# Designing a nanobody against a YcfA family protein

The target was a YcfA family protein from Enterobacterales.

Target sequence: MIFYKLIPLKYREVVRALANLGFEMKPKKGTSHEQWIKKEDGHKWVVTVDKSHAPFSRDLIKSMAKQAGMSAKRFHSLCKGTISCDEVLADGLSRD

Starting nanobody, numbered sequentially along the chain: DVQLVESGGGLVQAGGSLRLSCAASGFEFELYDMYWGRQAPGKGREWVSGISGLGTGKAYASSVKGRFTISRDNAKNTLYLQMNNLKPEDTALYYCARVVLLLRGGVKVYWGQGTQVTVSS

Modelled complex:
């Protein structure tokens, strides 16, 4: 049995993943709350990020992953930078 | 607008070295994983190397591993490819790329214009 640990995520890790997924942040109105928005296949995806709550715990990770339409495992891995290269790597690259 | 401009290509003898650069603008460079691809004459485009946004994760095609080194300078919005021990089969147009992951799986690729590398025997 593989035991999964969701290490808390830093703000920069989350926004980096959202950027690589093609989300764009709406301009701020002087608050720590951010909306990251992407349109894909006619559907609008909105991930709410409150940077004042970073590092983000398991429940916030699960919430953001659900808003991005994916599993918490996949979202967490993208934030840690472990699988974005893997999806391109399927086309003939291997990790160093 | 997203802009990727490659430079540093040229003619070099086999065994030689070149360093490619890619100047990026129009996006927050440090947030994005970045890649090099190439297209040899008469062949399809293939991936060469990739690097994570912070530069901690690196990947290479088997044909270049041990000879090529990818790096980035996020303060200068610049991606690099150090190419050592070049071979005639490395002759290609080399492209910088920004890759966006799709939520349902798959990718969308934004390519630069490319810089020509020619390796003579």
């Amino acid at each position: 049995m593989i035991f999964y640990k969701l290490i808390p995520l830093k703000y920069r890790e989350v926004v980096r993943a959202l950027a690589n997924l093609g989300f764009e942040m709406k301009p701020k109105k002087g608050t720590s709350h951010e909306q990251w928005i992407k349109k894909e296949d006619g559907h609008k995806w909105v991930v709410t990020v409150d940077k004042s709550h970073a590092p983000f715990s398991r429940d916030l990770i699960k919430s953001m992953a659900k808003q991005a339409g994916m599993s918490a495992k996949r979202f967490h891995s993208l934030c840690k930078g472990t699988i974005s290269c893997d999806e391109v790597l399927a086309d003939g690259l291997s990790r160093d | 607008d997203v802009q990727l401009v490659e430079s540093g290509g040229g003619l070099v003898q086999a065994g030689g070295s070149l360093r490619l650069s890619c100047a990026a603008s129009g996006f927050e460079f440090e947030l994005y994983d970045m890649y090099w691809g190439r297209q040899a004459p008469g062949k399809g485009r293939e991936w060469v190397s990739g690097i994570s946004g912070l530069g901690t994760g690196k990947a290479y095609a088997s044909s270049v591993k041990g000879r090529f080194t990818i790096s980035r300078d996020n303060a200068k919005n610049t991606l690099y490819l150090q190419m050592n021990n070049l071979k005639p089969e490395d002759t290609a147009l080399y492209y910088c790329a920004r890759v966006v992951l799709l939520l349902r799986g798959g990718v969308k690729v934004y390519w630069g214009q490319g810089t020509q590398v020619t390796v003579s025997s």

Every structure and binding outcome here was predicted by computer, and none was measured experimentally.

## CDR3 and its neighbours

Our first design carried Leu101→Ile, in the nanobody's CDR3 loop, and it was a better predicted binder than the start. Both residues made backbone hydrogen bonds to the target's Asn20 and Lys38 and rested against its Leu21. But isoleucine, which branches closer to the backbone, traded target Leu78 for Ser84 and Cys85, while binder Leu103 lost touch with Leu21. The gain probably came from shape, since the two side chains are similarly hydrophobic. Ile101 was carried forward.

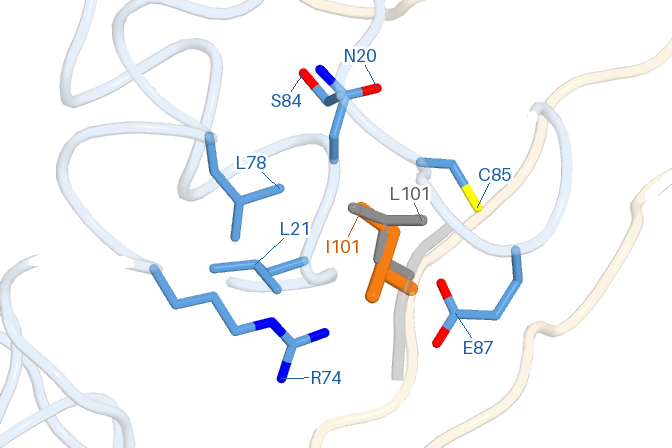
Leu101→Ile, with the old side chain in gray, the new one in orange, and target residues including Asn20, Leu21, Leu78, Ser84 and Cys85 in blue. Dashes in these pictures mark polar contacts in a single prediction; the description keeps to bonds found in a majority of the models.

The next design combined Leu31→Lys in CDR1 with Val99→Trp in CDR3, and computed binding went down. Leu31 had leaned on target Ala19 and made a backbone hydrogen bond to Asn20, whereas lysine only grazed that helix. The tryptophan kept valine's contact with target Val88 and added Ser84. Losing the hydrophobic contact at 31 may have been the cost, but we cannot separate the mutations, and both were dropped.

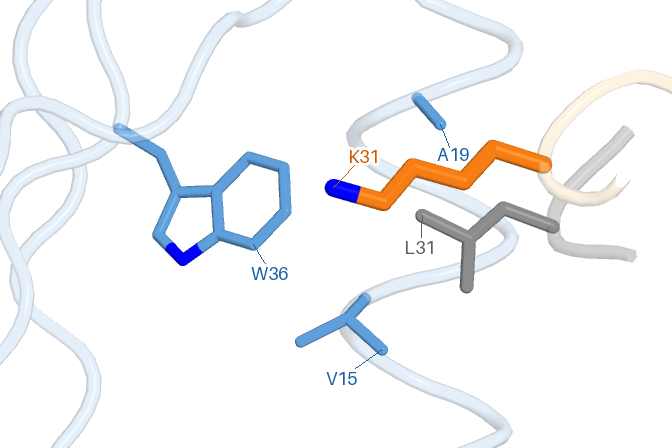
Leu31→Lys, with target Val15, Ala19 and Trp36.

With Leu54→Glu in CDR2 and Val107→Arg in CDR3, predicted binding was essentially unchanged. Leu54 had lacked a steady partner, and glutamate formed a salt bridge with target Arg12. The new arginine hydrogen-bonded to the backbone of target Glu87 and Val88, where valine had made little contact. Why no gain? Perhaps these bonds only repaid the cost of taking charged groups away from water. Neither mutation was kept.

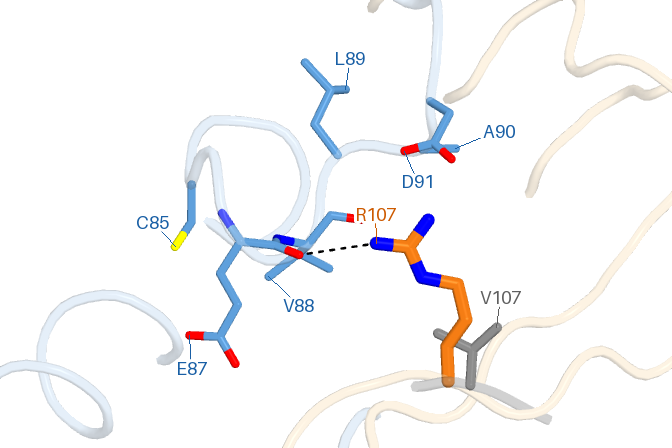
Val107→Arg, with target residues including Cys85, Glu87 and Val88.

## The CDR1 and CDR2 face

Tyr35→Val, in CDR1, gave a poorer predicted binder than the best design so far. The tyrosine ring had lain against the target's Val88 and Leu93, while valine just brushed Leu89, and binder Ala59 lost its contact with Leu93 too. Valine was probably too short to reach this hydrophobic surface, and the tyrosine stayed.

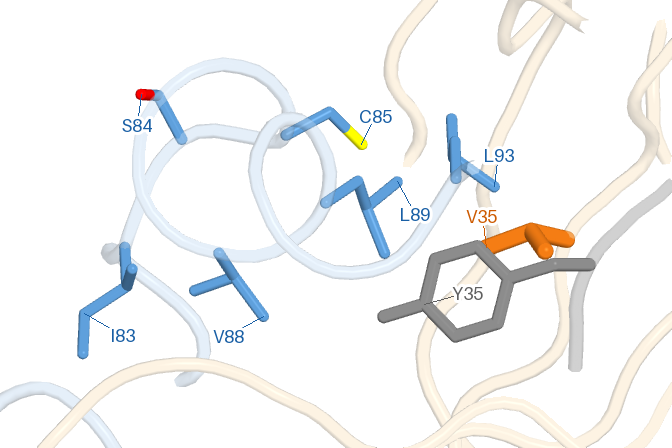
Tyr35→Val, with target residues including Val88, Leu89 and Leu93.

Then came Leu54→Phe in CDR2, and computed binding went up. Where leucine had made no lasting contact, the ring settled against the target's Arg12 and Arg16. Arginine offers an aromatic ring both a flat, positively charged end and a hydrocarbon stalk, and that pairing plausibly outweighed the loss of binder Leu31's backbone hydrogen bond to target Asn20. Phe54 joined Ile101 in the best design so far.

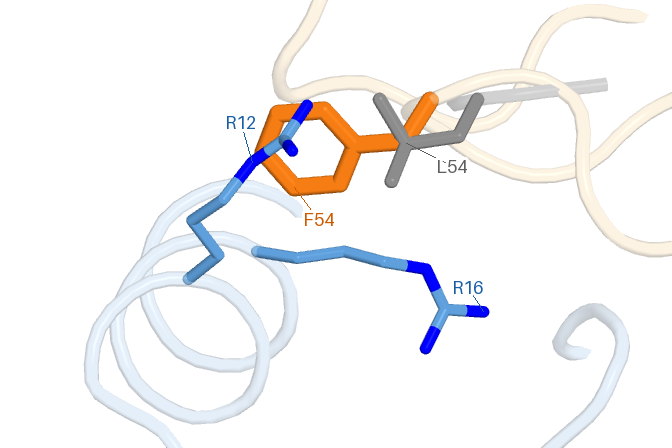
Leu54→Phe, with target Arg12 and Arg16.

In the same loop, Ser52→Gly together with Gly53→Ser left predicted binding about where it was. Position 52 gave up a hydrogen bond to the backbone of target Thr82, while the new serine at 53 made firmer contact with target Arg16. The loss and the gain may have cancelled, or neither may have mattered much. The pair was set aside.

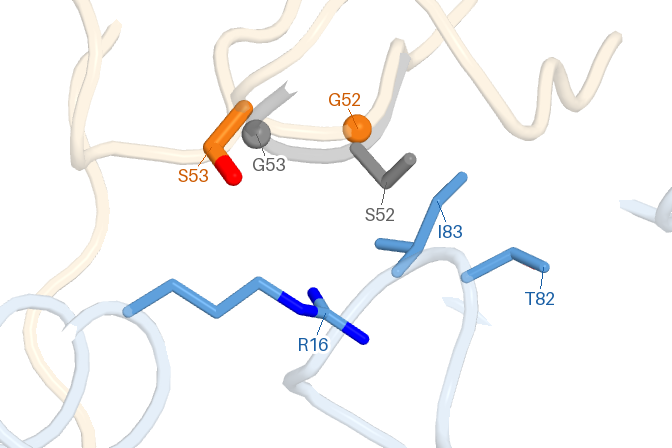
Ser52→Gly and Gly53→Ser, with target Arg16, Thr82 and Ile83.

Gly53→Ile, on its own, sharply reduced predicted binding. Isoleucine pressed against target Arg16, which glycine had hardly reached. But look at the neighbours: binder Phe54 lost its own contact with Arg16, and binder Asp33 lost a hydrogen bond to target Asn20. A bulky, branched residue seems to have crowded a spot where the small serine had been tolerated in the previous design. Gly53 remained.

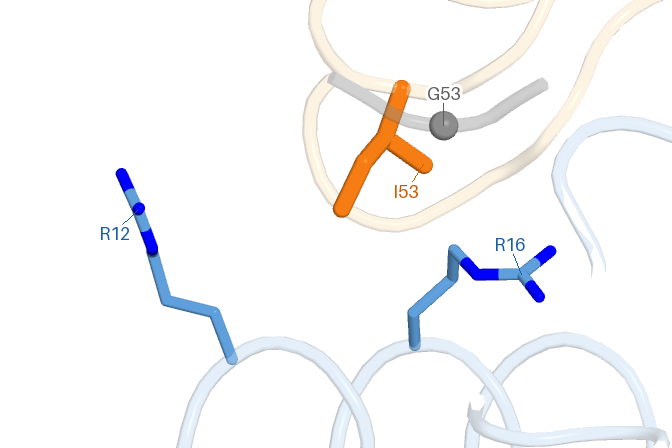
Gly53→Ile, with target Arg12 and Arg16.

## CDR1 and CDR3 around the target's Asn20 and Glu40

Pairing Tyr35→Ile in CDR1 with Ile101→Asn in CDR3 produced a much poorer predicted binder. Tyr35 had been touching target Ile83 and Val88, and isoleucine found no regular partner. Asn101 kept the backbone bond to target Asn20 and the contact with Leu21, but lost the packing against Asn20 and Ser84 and the bond to Lys38. The nanobody also shifted, and its Asp33 and Trp47 let go of target Ser84 and Val88, respectively. Removing the ring had hurt before, though a polar residue at 101 may have added to the damage. Both mutations were discarded.

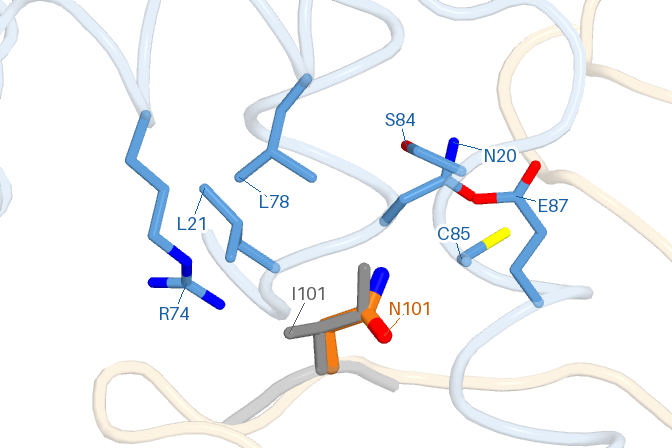
Ile101→Asn, with target residues including Asn20, Leu21 and Ser84.

Leu102→Asn, in CDR3, made no appreciable difference to computed binding. Leucine's contact with target Glu40 gave way to a backbone hydrogen bond with Arg74. Elsewhere, binder Ala59 gained a contact with target Ser84 as Asp33 lost its bonds to that serine, and binder Val99 left target Val88. Position 102 apparently did not need a hydrophobic side chain, but with nothing gained, leucine stayed.

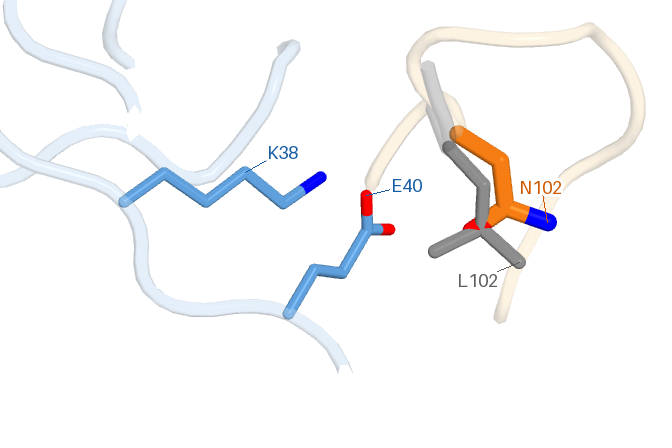
Leu102→Asn, with target Lys38 and Glu40.

Back in CDR1, Asp33→Gln sent computed binding down steeply. The aspartate had formed a salt bridge with target Arg16 and hydrogen bonds with Asn20 and Ser84. Glutamine retained only the packing and the backbone bond with Asn20. The likely lesson is that a short, negatively charged side chain suited this spot beside an arginine, and a longer, neutral one could not stand in. Asp33 was retained.

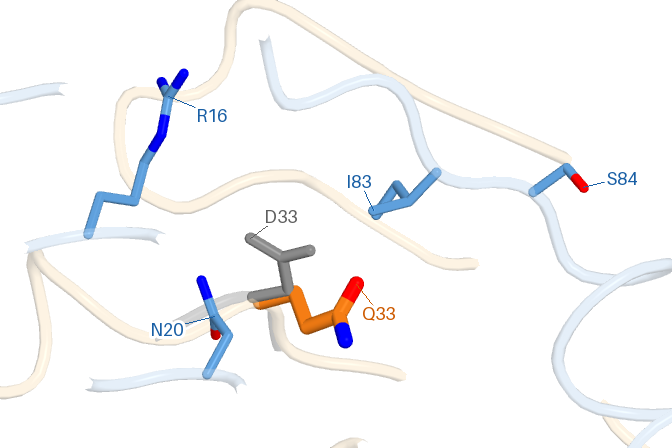
Asp33→Gln, with target Arg16, Asn20, Ile83 and Ser84.

Next, Tyr32→Val in CDR1 came with Val100→Ile in CDR3, and predicted binding improved. Valine preserved tyrosine's contact with target Ala19, and the longer residue at 100 turned a glancing approach to target Gly22 into steady packing. The nanobody shifted as well: its Phe54 reached target Val15, its Ala59 met Ser84, and its Arg98 hydrogen-bonded to the backbone of Ala19. In exchange, binder Asp33 lost its bonds to target Ser84, and binder Val99 parted from target Val88. The new seating may explain the gain, though neither mutation can take the credit alone. Both entered the best design so far.

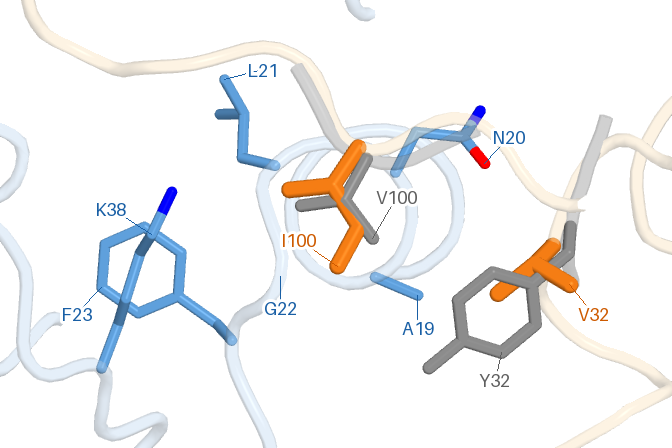
Val100→Ile and Tyr32→Val, with target residues including Ala19, Asn20, Leu21 and Gly22.

On that background, Ile101→Phe was about an equal predicted binder. The backbone bond to target Asn20 survived, and the ring lay against Asn20 and Leu78 in place of Leu21, which binder Ile100 now touched. This site seemed able to accommodate a larger hydrophobic residue without profiting from it. Isoleucine stayed.

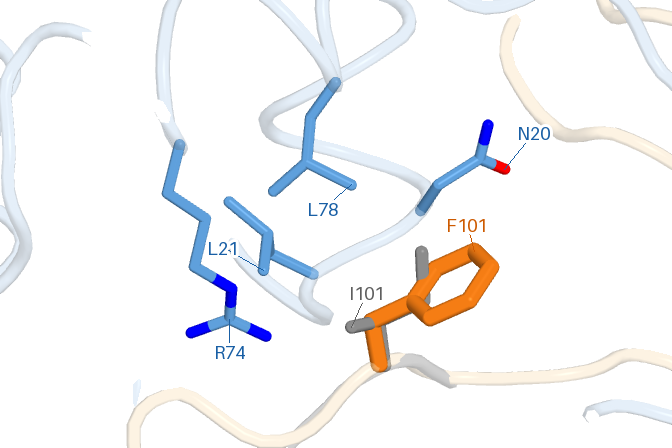
Ile101→Phe, with target Asn20, Leu21, Arg74 and Leu78.

## Along CDR3 and the rim of the interface

Two CDR3 mutations, Leu103→Val and Val107→Asp, together left computed binding roughly level. Leu103 had nestled among target Leu21, Phe23, Lys38, Glu40 and Trp45. Valine packed against just Lys38, Trp45 and Gly69, but held the backbone bonds to Glu40 and Arg74. Position 107 was peripheral before and after, and binder Arg104 lost its salt bridge to target Asp41. The contacts do not readily explain why these losses cost so little. Neither mutation was adopted.

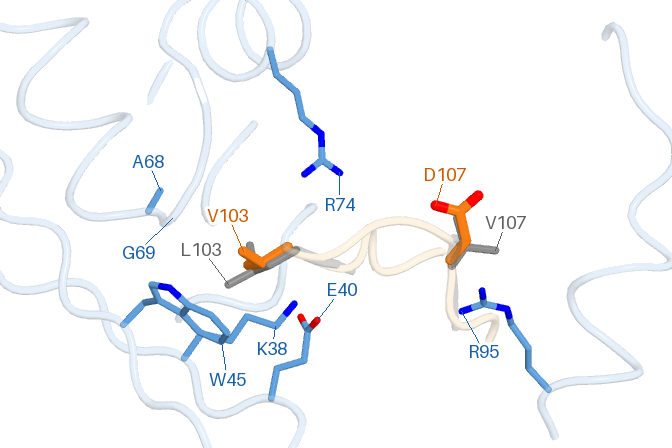
Leu103→Val and Val107→Asp, with target residues including Lys38, Glu40, Trp45, Gly69 and Arg95.

With Leu103→His alone, predicted binding was again about the same. Histidine kept leucine's contacts with target Phe23, Lys38 and Trp45, exchanged Leu21 for Met70, and hydrogen-bonded to Lys38 and the backbone of Ala68. Polar bonds may have made up for lost hydrophobic contact in what looked like a permissive pocket. Leu103 remained.

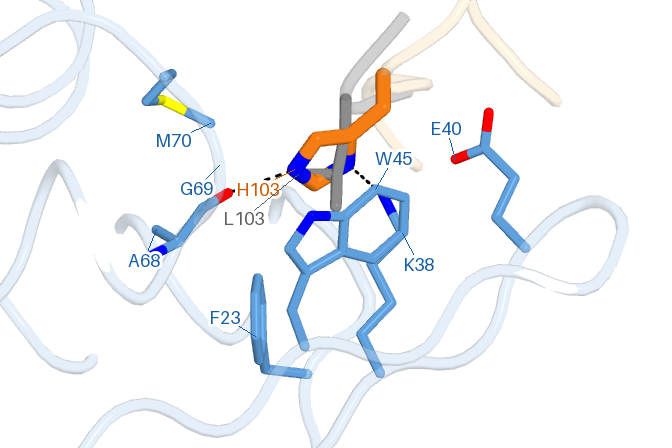
Leu103→His, with target residues including Phe23, Lys38, Trp45, Ala68 and Met70.

Lys58→Glu in CDR2, combined with Leu102→Phe in CDR3, gave a predicted binder on a par with the best design so far. Position 58 only skimmed target Ile83 with either charge, and phenylalanine reproduced leucine's contact with target Glu40 and its backbone bond to Arg74. Presumably too little changed at the interface to matter, and the pair was not carried forward.

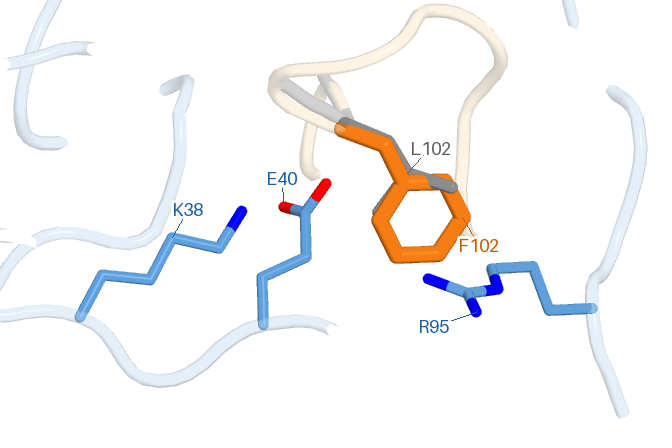
Leu102→Phe, with target Lys38, Glu40 and Arg95.

After Gly105→Thr, in CDR3, computed binding held roughly steady. Glycine had only faint contact with target Arg74, and threonine had no consistent partner, so the added side chain probably faced solvent. The glycine was kept.

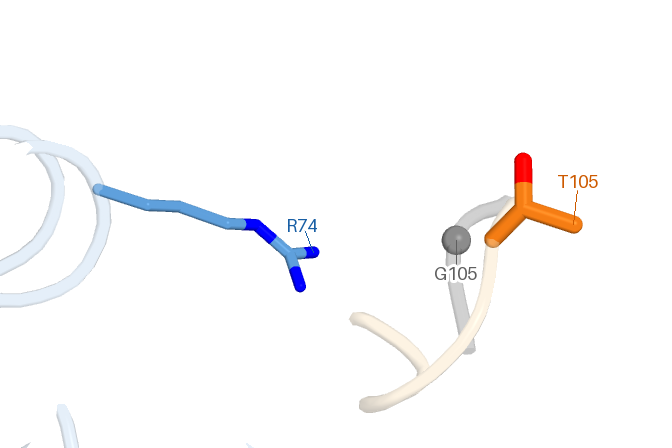
Gly105→Thr, with target Arg74.

Val99→Leu, near the start of CDR3, left predicted binding practically unchanged. Valine had been resting on target Leu89, and leucine rested on Val88 instead, while framework Trp47 gained a hydrogen bond to that residue's backbone. This looked like an even exchange of hydrophobic contacts, and Val99 stayed.

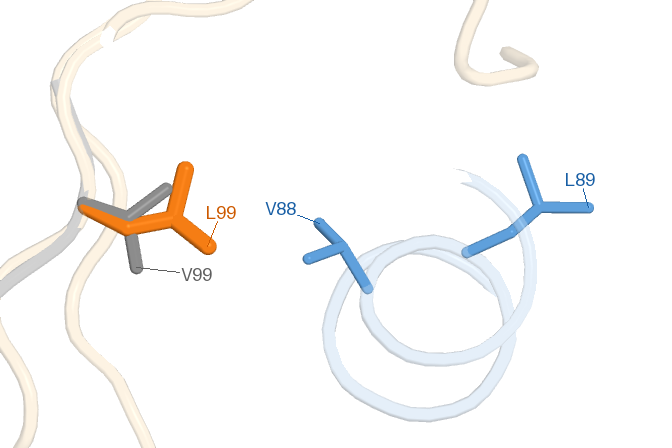
Val99→Leu, with target Val88 and Leu89.

## The whole interface

The best design overall carried Tyr32→Val, Leu54→Phe, Val100→Ile and Leu101→Ile. It was a far better predicted binder than the starting nanobody, and its interface was modelled with confidence.

Final sequence: DVQLVESGGGLVQAGGSLRLSCAASGFEFELVDMYWGRQAPGKGREWVSGISGFGTGKAYASSVKGRFTISRDNAKNTLYLQMNNLKPEDTALYYCARVIILLRGGVKVYWGQGTQVTVSS

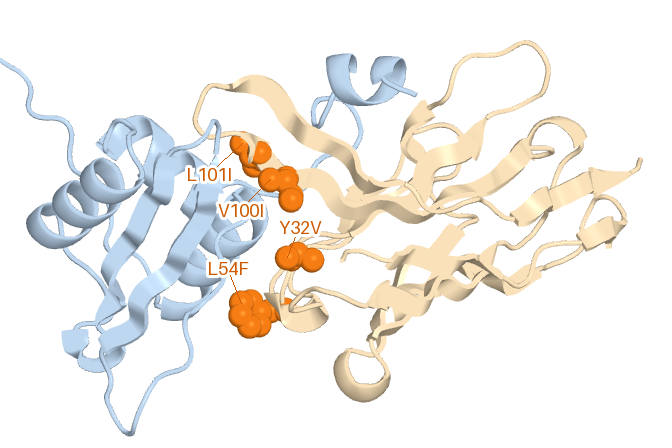
The final complex, with the target in pale blue, the binder in pale orange, and the side chains that differ from the start as orange spheres.

So what did this target want from a binder? Along its helix from Arg12 to Leu21, the predictions favored an aromatic ring at binder position 54, lying against the arginines, and an aspartate at 33, bridging target Arg16 and Asn20. At the end of that helix they favored a hydrophobic residue at 101, anchored to Asn20 through its backbone, with isoleucine ahead of leucine and phenylalanine comparable to isoleucine. Binder Val32 and Ile100 were favored as a pair. Against the target's stretch from Ile83 to Leu93, the models preferred the reach of tyrosine at 35, and framework Trp47, which was never varied, supplied further hydrophobic contact.

Binder residues 102 to 104 met the target around Glu40 and Arg74, partly through backbone bonds, which may be why 102 and 103 accepted both polar and hydrophobic side chains. Changes at the peripheral positions 58, 105 and 107 came with no predicted benefit.

The predictions argued against a bulky branched residue at 53, a small aliphatic one at 35, and glutamine in place of the charge at 33. Lys31 with Trp99, and Asn101 with Ile35, were disfavored too, though those were judged as pairs. And an extra salt bridge or hydrogen bond was no guarantee of progress: every gain in predicted binding came from reshaping hydrophobic or aromatic side chains around that one target helix.